Nanobody designs against a DUF523 domain-containing protein

The target is a DUF523 domain-containing protein: MKKILVSSCLLGAPVRYDGKGQELAHPQITTWQLQGRIMPLCPEVAGGLPIPRAPAEIRHGKVITNDDEDVTAAFRLGAKKALQLCMSHNIRFALLKESSPSCGRNTIYDGSHQGIKVAGMGLTAALLEQNGIKVFSEIQMPALLKALAAC

Starting nanobody, numbered sequentially along its chain: QVQLQESGGGLVQAGSSLRLACAATGSFFSGYIFGWYRQAPGKQRGMVAIIDSDGDTVYADSVKGRFTISRDNAKNTVYLQMNSLKPEDTATYYCHANYYVYVSRKLVAYQYWGQGTQVTVSS

Predicted structure:
Amino acid sequence: MKKILVSSCLLGAPVRYDGKGQELAHPQITTWQLQGRIMPLCPEVAGGLPIPRAPAEIRHGKVITNDDEDVTAAFRLGAKKALQLCMSHNIRFALLKESSPSCGRNTIYDGSHQGIKVAGMGLTAALLEQNGIKVFSEIQMPALLKALAAC
Amino acid sequence: QVQLQESGGGLVQAGSSLRLACAATGSFFSGYIFGWYRQAPGKQRGMVAIIDSDGDTVYADSVKGRFTISRDNAKNTVYLQMNSLKPEDTATYYCHANYYVYVSRKLVAYQYWGQGTQVTVSS
Repeated sequence: MKKILVSSCLLGAPVRYDGKGQELAHPQITTWQLQGRIMPLCPEVAGGLPIPRAPAEIRHGKVITNDDEDVTAAFRLGAKKALQLCMSHNIRFALLKESSPSCGRNTIYDGSHQGIKVAGMGLTAALLEQNGIKVFSEIQMPALLKALAAC
Repeated sequence: QVQLQESGGGLVQAGSSLRLACAATGSFFSGYIFGWYRQAPGKQRGMVAIIDSDGDTVYADSVKGRFTISRDNAKNTVYLQMNSLKPEDTATYYCHANYYVYVSRKLVAYQYWGQGTQVTVSS
């Protein structure tokens, strides 16, 4: 069975910047877990960042914390690890957390640290899409299921 | 379980060099991602440098070209070579170790912090 890359926080892992998870309550997640299809990853943790960590947003192509530190290089390392994992396991689909500066597929925050969302992709989502891996967020579960069925 | 002990901090003049060391005790060294972080009073703990298990490195822009992170797996030690020190480098420097393993469907992440070593750079 083909594996799916899934953001670890959507599986309930306490890996977000604030030390929390954000488990997605969807029956398909349980099915994929029982089938052994889930390949979990948190790109920010894979890039070496601690839990907890300062919140970060994308600003002019860089990832900047709320106290103006540039953490782009760590985010890029995490994105590279995600792509390597996908290539080594022939993973063609990813389910990533919406609005994250690493994983956002359709929206990201605007870099002001004021809770304002704009259209855009996080660094991991963008790198995976550029390399032929189809990325969906938790708000796109029907589209993901349709794409998996067409294979 | 890993314990981290930093050493090599001190008071130095601007333009000087220091070498910090982080000795790791406990079972498994080579699989860990290590980092140096620093915290000045009133500020959040900020990333300085990271070195992963493959030896890939990343640096904060403020230290790039002046600081070098390295690891010696035989000695279970991570180093931070700090050249051309500036007063703004004054902070407590912390070693961080991160190891994660995927067990079936779950990420298990282990994190460890050292106690910190003070670096003070006078002008």

All structures and binding changes here are computed predictions, not measurements.

Carrying D52R in CDR2, the nanobody is predicted to be a far weaker binder than its parent, the starting design. Binder D52 lies against target K81 and forms a salt bridge with it. Arginine puts a longer, positive side chain beside that lysine, so repulsion or crowding is plausible, although the variant has no reliable pose to confirm either. The parent stays.

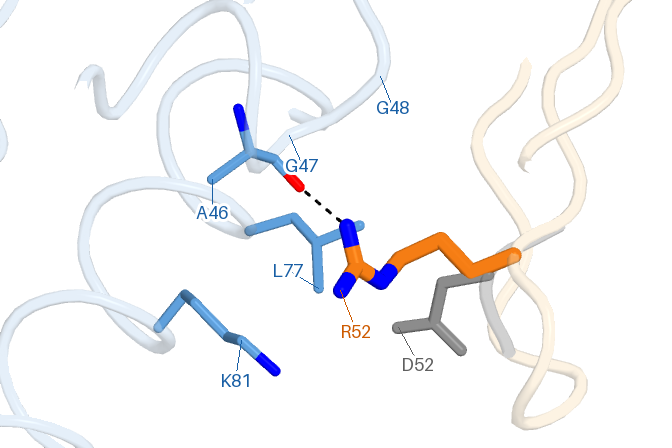
D52R near target L77 and K81, with the old side chain gray, the new one orange and target residues blue. The close-ups each come from a single predicted structure, whose polar contacts are dashed; the text goes by what most predictions agree on, which may be fewer bonds.

The next design combines D52V and D56W in CDR2 with R105L in CDR3; predicted affinity falls sharply relative to the parent. The aspartates give up their salt bridges to target K81 and K80, respectively, while binder R105 only grazes target Q33 to begin with. Lost charge pairing is a reasonable guess, but the new complex is uncertain and no single mutation can be blamed. None is kept.

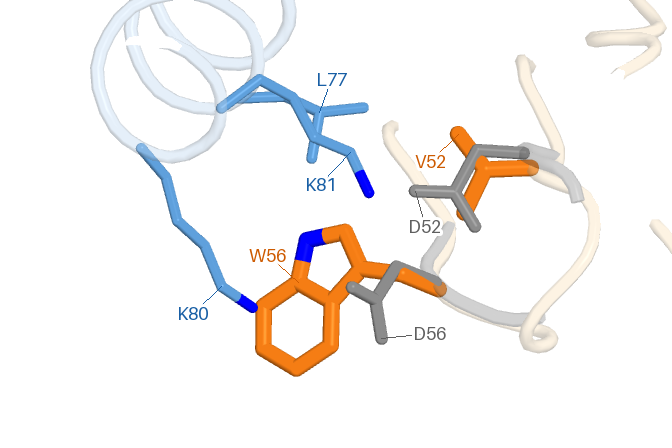
D56W and D52V laid onto the parent's pose, with target L77, K80 and K81.

Judged against the parent, the CDR3 variant Y100R, K106L, L107E has a firmer predicted hold on the target. R100 rests on target V45 and A46, as the tyrosine does. L106 gains a hydrophobic contact with target L11, where lysine has no steady partner. L107 simply leans on target S8, whereas E107 hydrogen bonds to S8 and the C42 backbone and touches L41. The added contacts could explain the gain, though their shares cannot be separated. This design becomes the parent.

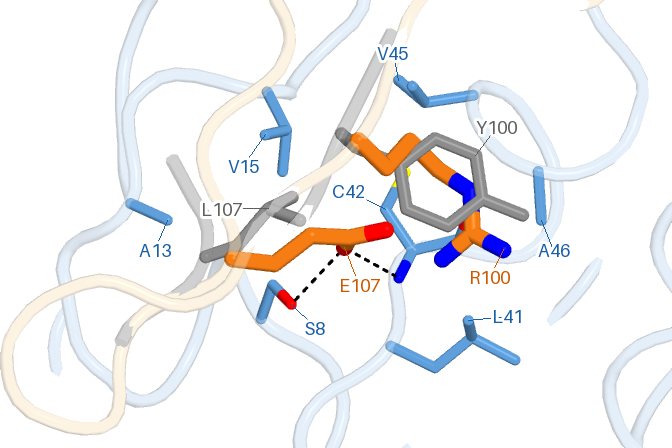
L107E and Y100R with target S8, L41, C42, V45 and A46.

Modeling suggests that, with Y102F in CDR3, the binder retains its affinity. Removing the hydroxyl removes a hydrogen bond to the backbone of target P40, but the ring still sits against that proline. Elsewhere, binder D56 gains a salt bridge to target K81. The hydrogen bond may be dispensable, or its loss may be offset. The parent keeps Y102.

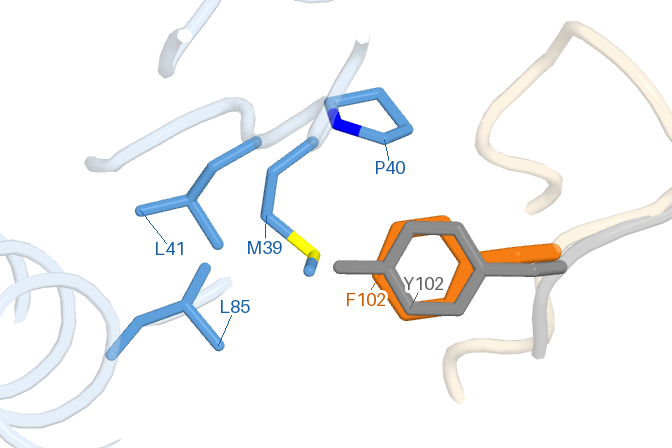
Y102F with target M39, P40, L41 and L85.

With N98R in CDR3, the nanobody is expected to bind much more weakly than the parent. N98 hydrogen bonds to the backbone of target V45. Arginine is longer and charged, and may be hard to accommodate so near the target's main chain, but the model cannot place this variant with confidence. The mutation is dropped.

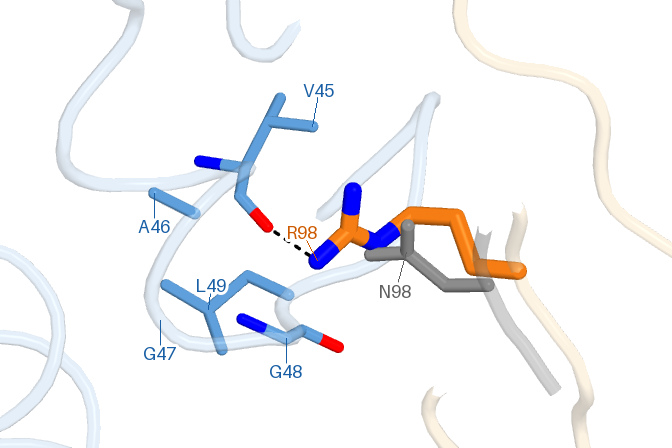
N98R beside the target stretch from V45 to L49.

Y59K goes into CDR2; computed affinity about matches the parent's. Tyrosine and lysine both just brush target A73, so the position seems too peripheral for an exchange of ring for charge to matter. Y59 stays.

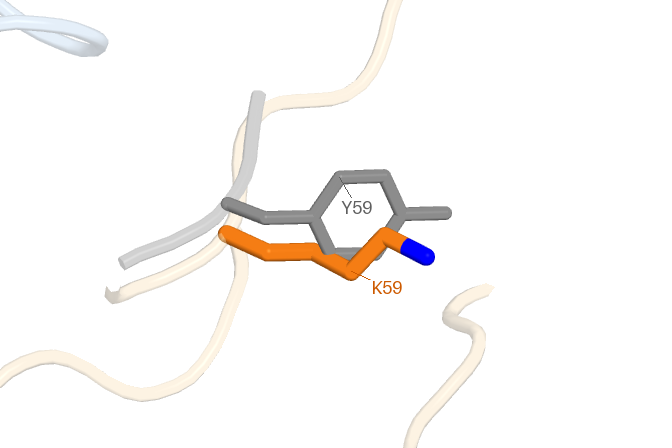
Y59K, with no target residue near enough to draw.

Compared with the parent, the V58L variant has a far looser predicted grip. In CDR2, V58 fits against A73 and L77 on a target helix. Leucine is also hydrophobic but reaches farther, which suggests that it fits this spot poorly. There is no trustworthy pose in which to check for a clash. The parent is unchanged.

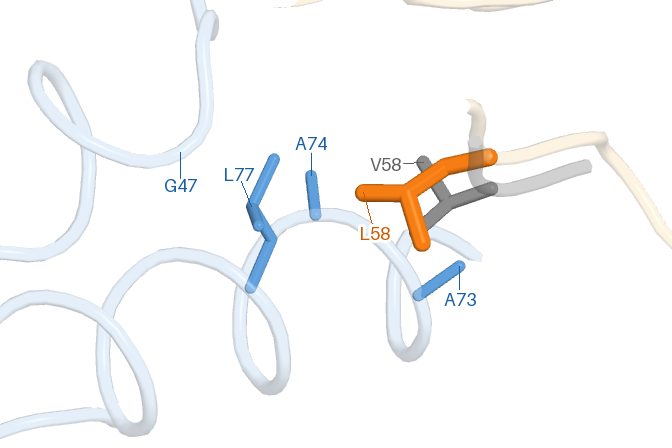
V58L with target G47, A73, A74 and L77.

Modeling indicates that, upon N98D, the binder loses much of its affinity. Aspartate is about the size of asparagine, but it is charged and lacks the amide that can donate a hydrogen bond to the target V45 backbone. The bound arrangement is unresolved. Together with N98R, the result suggests that this site tolerates neither charge. The mutation is discarded.

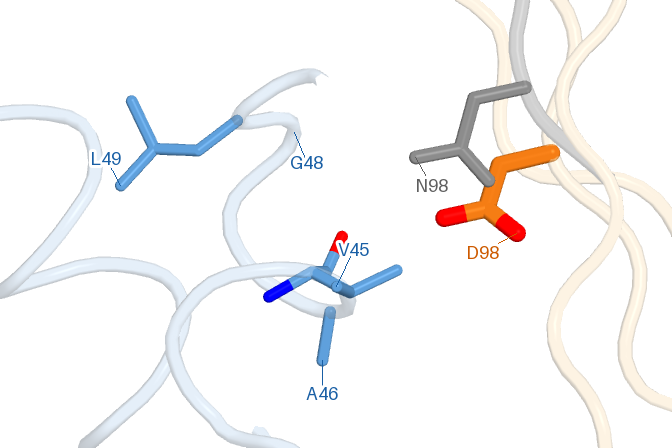
N98D with target V45, A46, G48 and L49.

Carrying V58Y in CDR2 with N98L and R100M in CDR3, the design is predicted to be a weaker binder than the parent. Y58 keeps target L77 and hydrogen bonds to K80, but loses A73. L98 trades its backbone hydrogen bond for packing against target V45 and G48, and M100 holds V45 but loses A46. Binder I50 also picks up target A74. With gains and losses mixed, the contacts do not identify a cause. The set is not carried forward.

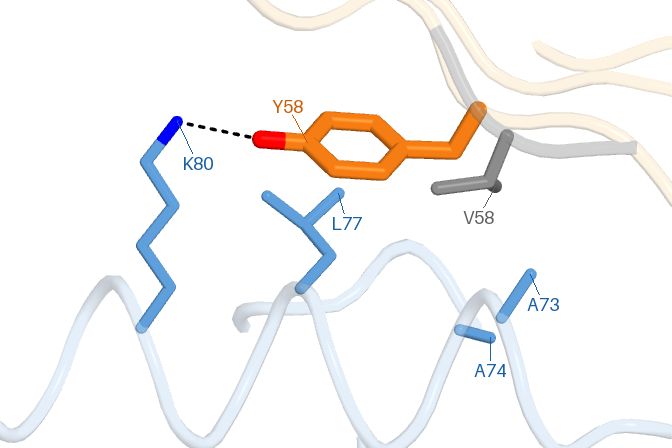
V58Y with target A73, A74, L77 and K80.

D54N is introduced in CDR2; predicted affinity is level with the parent's. The salt bridge from D54 to target K81 gives way to a glancing contact. Binder D52 also pairs with that lysine, which may be why the charge at 54 can be spared. D54 remains.

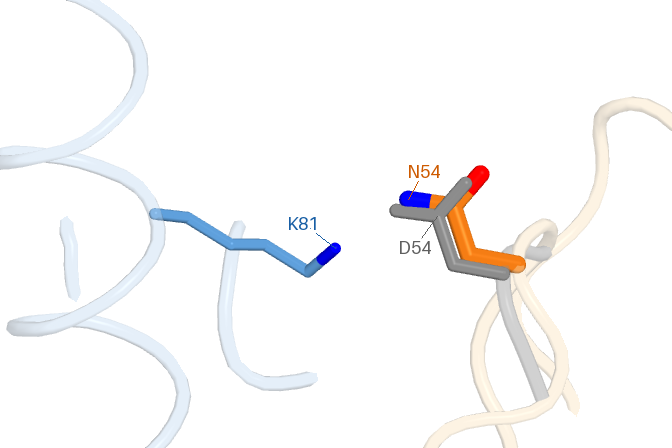
D54N beside target K81.

Set against the parent, the V58A variant's modeled hold is far firmer. Alanine still reaches target A73 and L77, while binder I50 gains packing against target G47 and binder D56 gains a salt bridge to target K81. A smaller side chain may let CDR2 settle more snugly on the helix, a reading consistent with the losses for leucine and for the design containing tyrosine. V58A joins the parent.

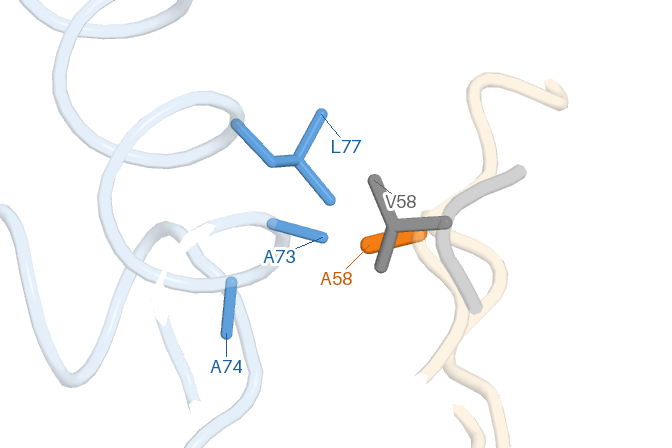
V58A with target A73, A74 and L77.

Modeling suggests that, upon A109V in CDR3, the binder gains affinity. Alanine scarcely reaches target V45 and I51, whereas valine nestles against both. Its extra methyl groups probably fill a gap beside these hydrophobic side chains. The mutation is carried forward.

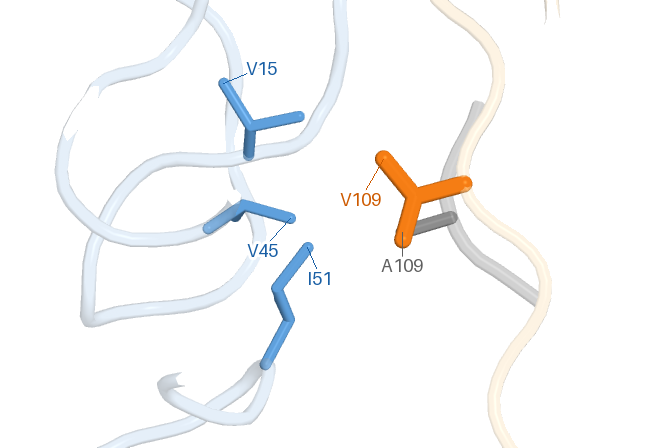
A109V with target V15, V45 and I51.

Bearing D52I, the nanobody is expected to bind about as well as the parent. The salt bridge from position 52 to target K81 disappears, as does the one from binder D56 to K81, but isoleucine lies against target L77 and K81. Nonpolar packing apparently makes up for the charge pairing. The earlier D52R result therefore probably reflects more than a missing aspartate. The parent keeps D52.

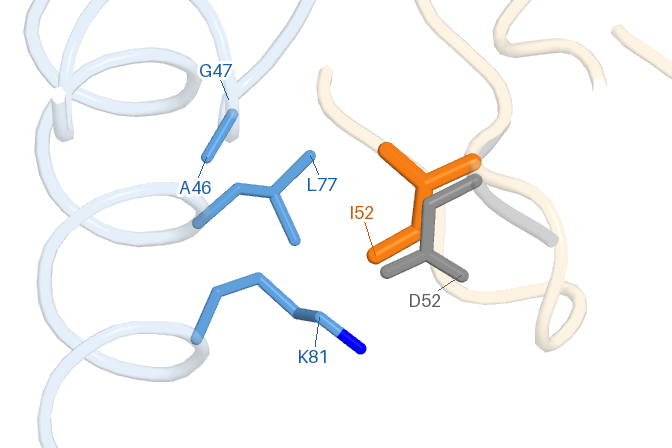
D52I with target A46, G47, L77 and K81.

G31L goes into CDR1; computed affinity is essentially that of the parent. Neither glycine nor leucine makes a lasting contact with the target. Binder M47 newly touches target V71, without evident benefit. The mutation is not kept.

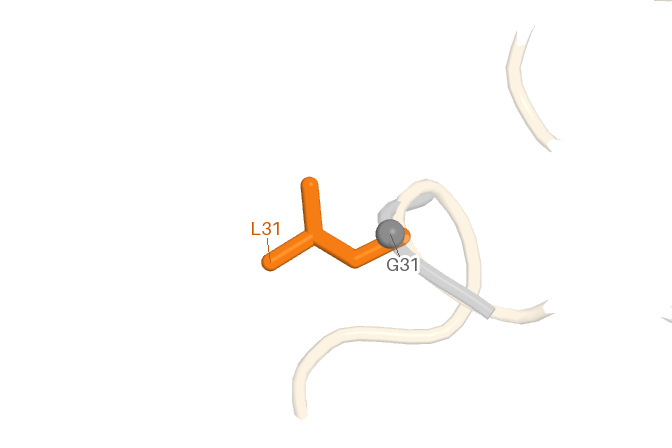
G31L, with no target residue within drawing range.

Judged against the parent, a design with I50Y and D54R in CDR2 and L106F in CDR3 has a far looser predicted hold. In the parent, I50 lies on target G47 and G48, D54 pairs with target K81, and L106 touches target L11 and A13. Aromatic rings could crowd either packing site, and arginine could repel the lysine. With simultaneous mutations and no dependable pose, the cause stays open. All are dropped.

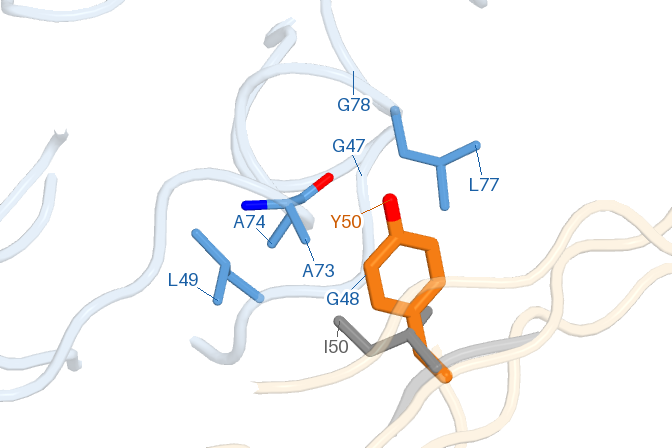
I50Y laid onto the parent's pose, with target G47, G48, A74 and L77.

Modeling indicates that, with N98S, the binder keeps its affinity. Serine loses the hydrogen bond to the target V45 backbone and finds no steady replacement, while binder I33 gains contact with target G48. The bond thus seems to matter little, supporting the idea that arginine and aspartate suffer here from their charge. The parent stays.

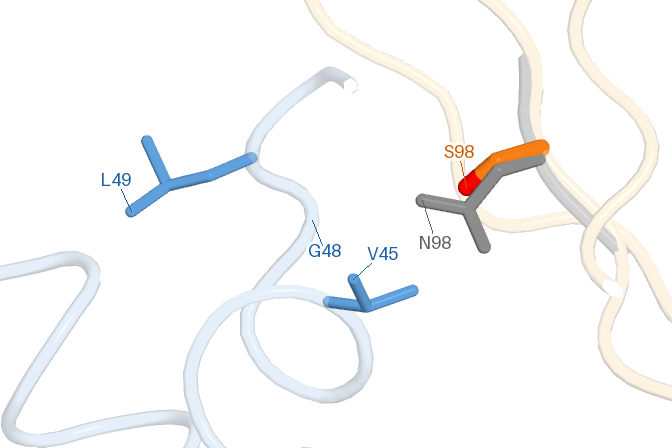
N98S with target V45, G48 and L49.

Carrying N98L as its only new mutation, the design is predicted to be a stronger binder than the parent. Leucine replaces the backbone hydrogen bond with packing against target V45. Binder I33 gains contact with target G48, and binder E107 loses contact with target L41. A neutral, hydrophobic side chain appears to suit this nonpolar stretch. The earlier loss with V58Y, N98L and R100M may therefore stem from the other mutations, although that parent was different. N98L is kept.

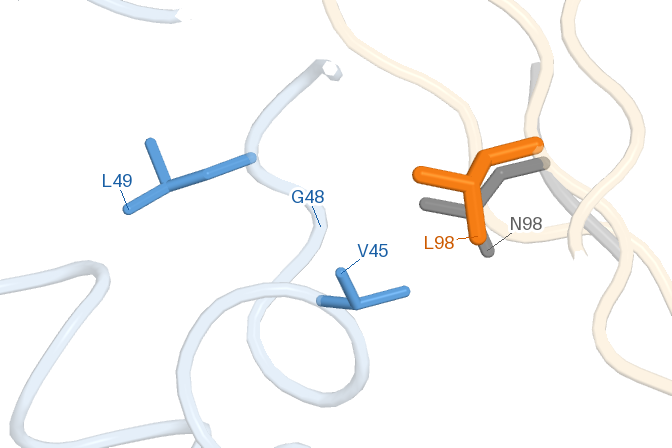
N98L with target V45, G48 and L49.

The best design carries V58A, N98L, Y100R, K106L, L107E and A109V. It is predicted to bind far more strongly than the starting nanobody, and its interface is modeled with confidence.

Final sequence: QVQLQESGGGLVQAGSSLRLACAATGSFFSGYIFGWYRQAPGKQRGMVAIIDSDGDTAYADSVKGRFTISRDNAKNTVYLQMNSLKPEDTATYYCHALYRVYVSRLEVVYQYWGQGTQVTVSS

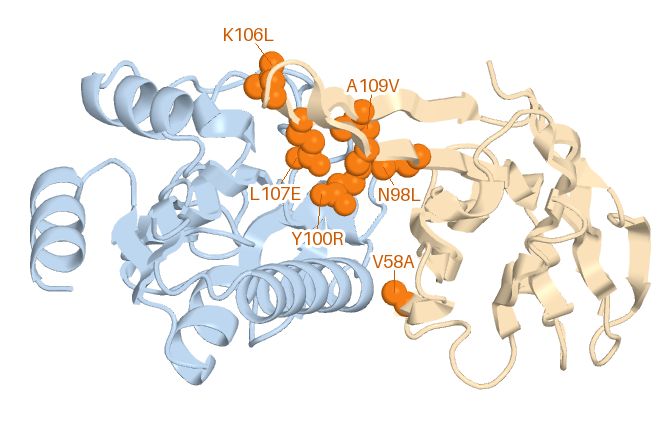
The final complex, with the target pale blue, the binder pale orange and side chains that differ from the start as orange spheres.

The predictions favor a binder that covers the target stretch from V45 to I51 with close, mostly nonpolar packing. Leucine at binder position 98 and valine at 109 each help as single mutations. Binder I33, I50 and R100 also line this stretch, H96 and W113 meet target P50, and binder Y37 and Q111 hydrogen bond to the target backbone, though none of these is tested alone. Elsewhere in CDR3, the favored combination has leucine at 106 against target L11 and A13 and a hydrogen-bonding glutamate at 107 against target S8 and C42, supported only as a set with R100. Either tyrosine or phenylalanine serves at binder position 102.

In CDR2, the predictions strongly favor a small side chain at 58, facing target A73 and L77. Binder aspartates 52, 54 and 56 complement target K80 and K81, although isoleucine at 52 or asparagine at 54 is tolerated. The mutations tried at binder positions 31 and 59 make little difference. The changes to avoid, on these predictions, are arginine at 52, extra bulk at 58 and a charge of either sign at 98.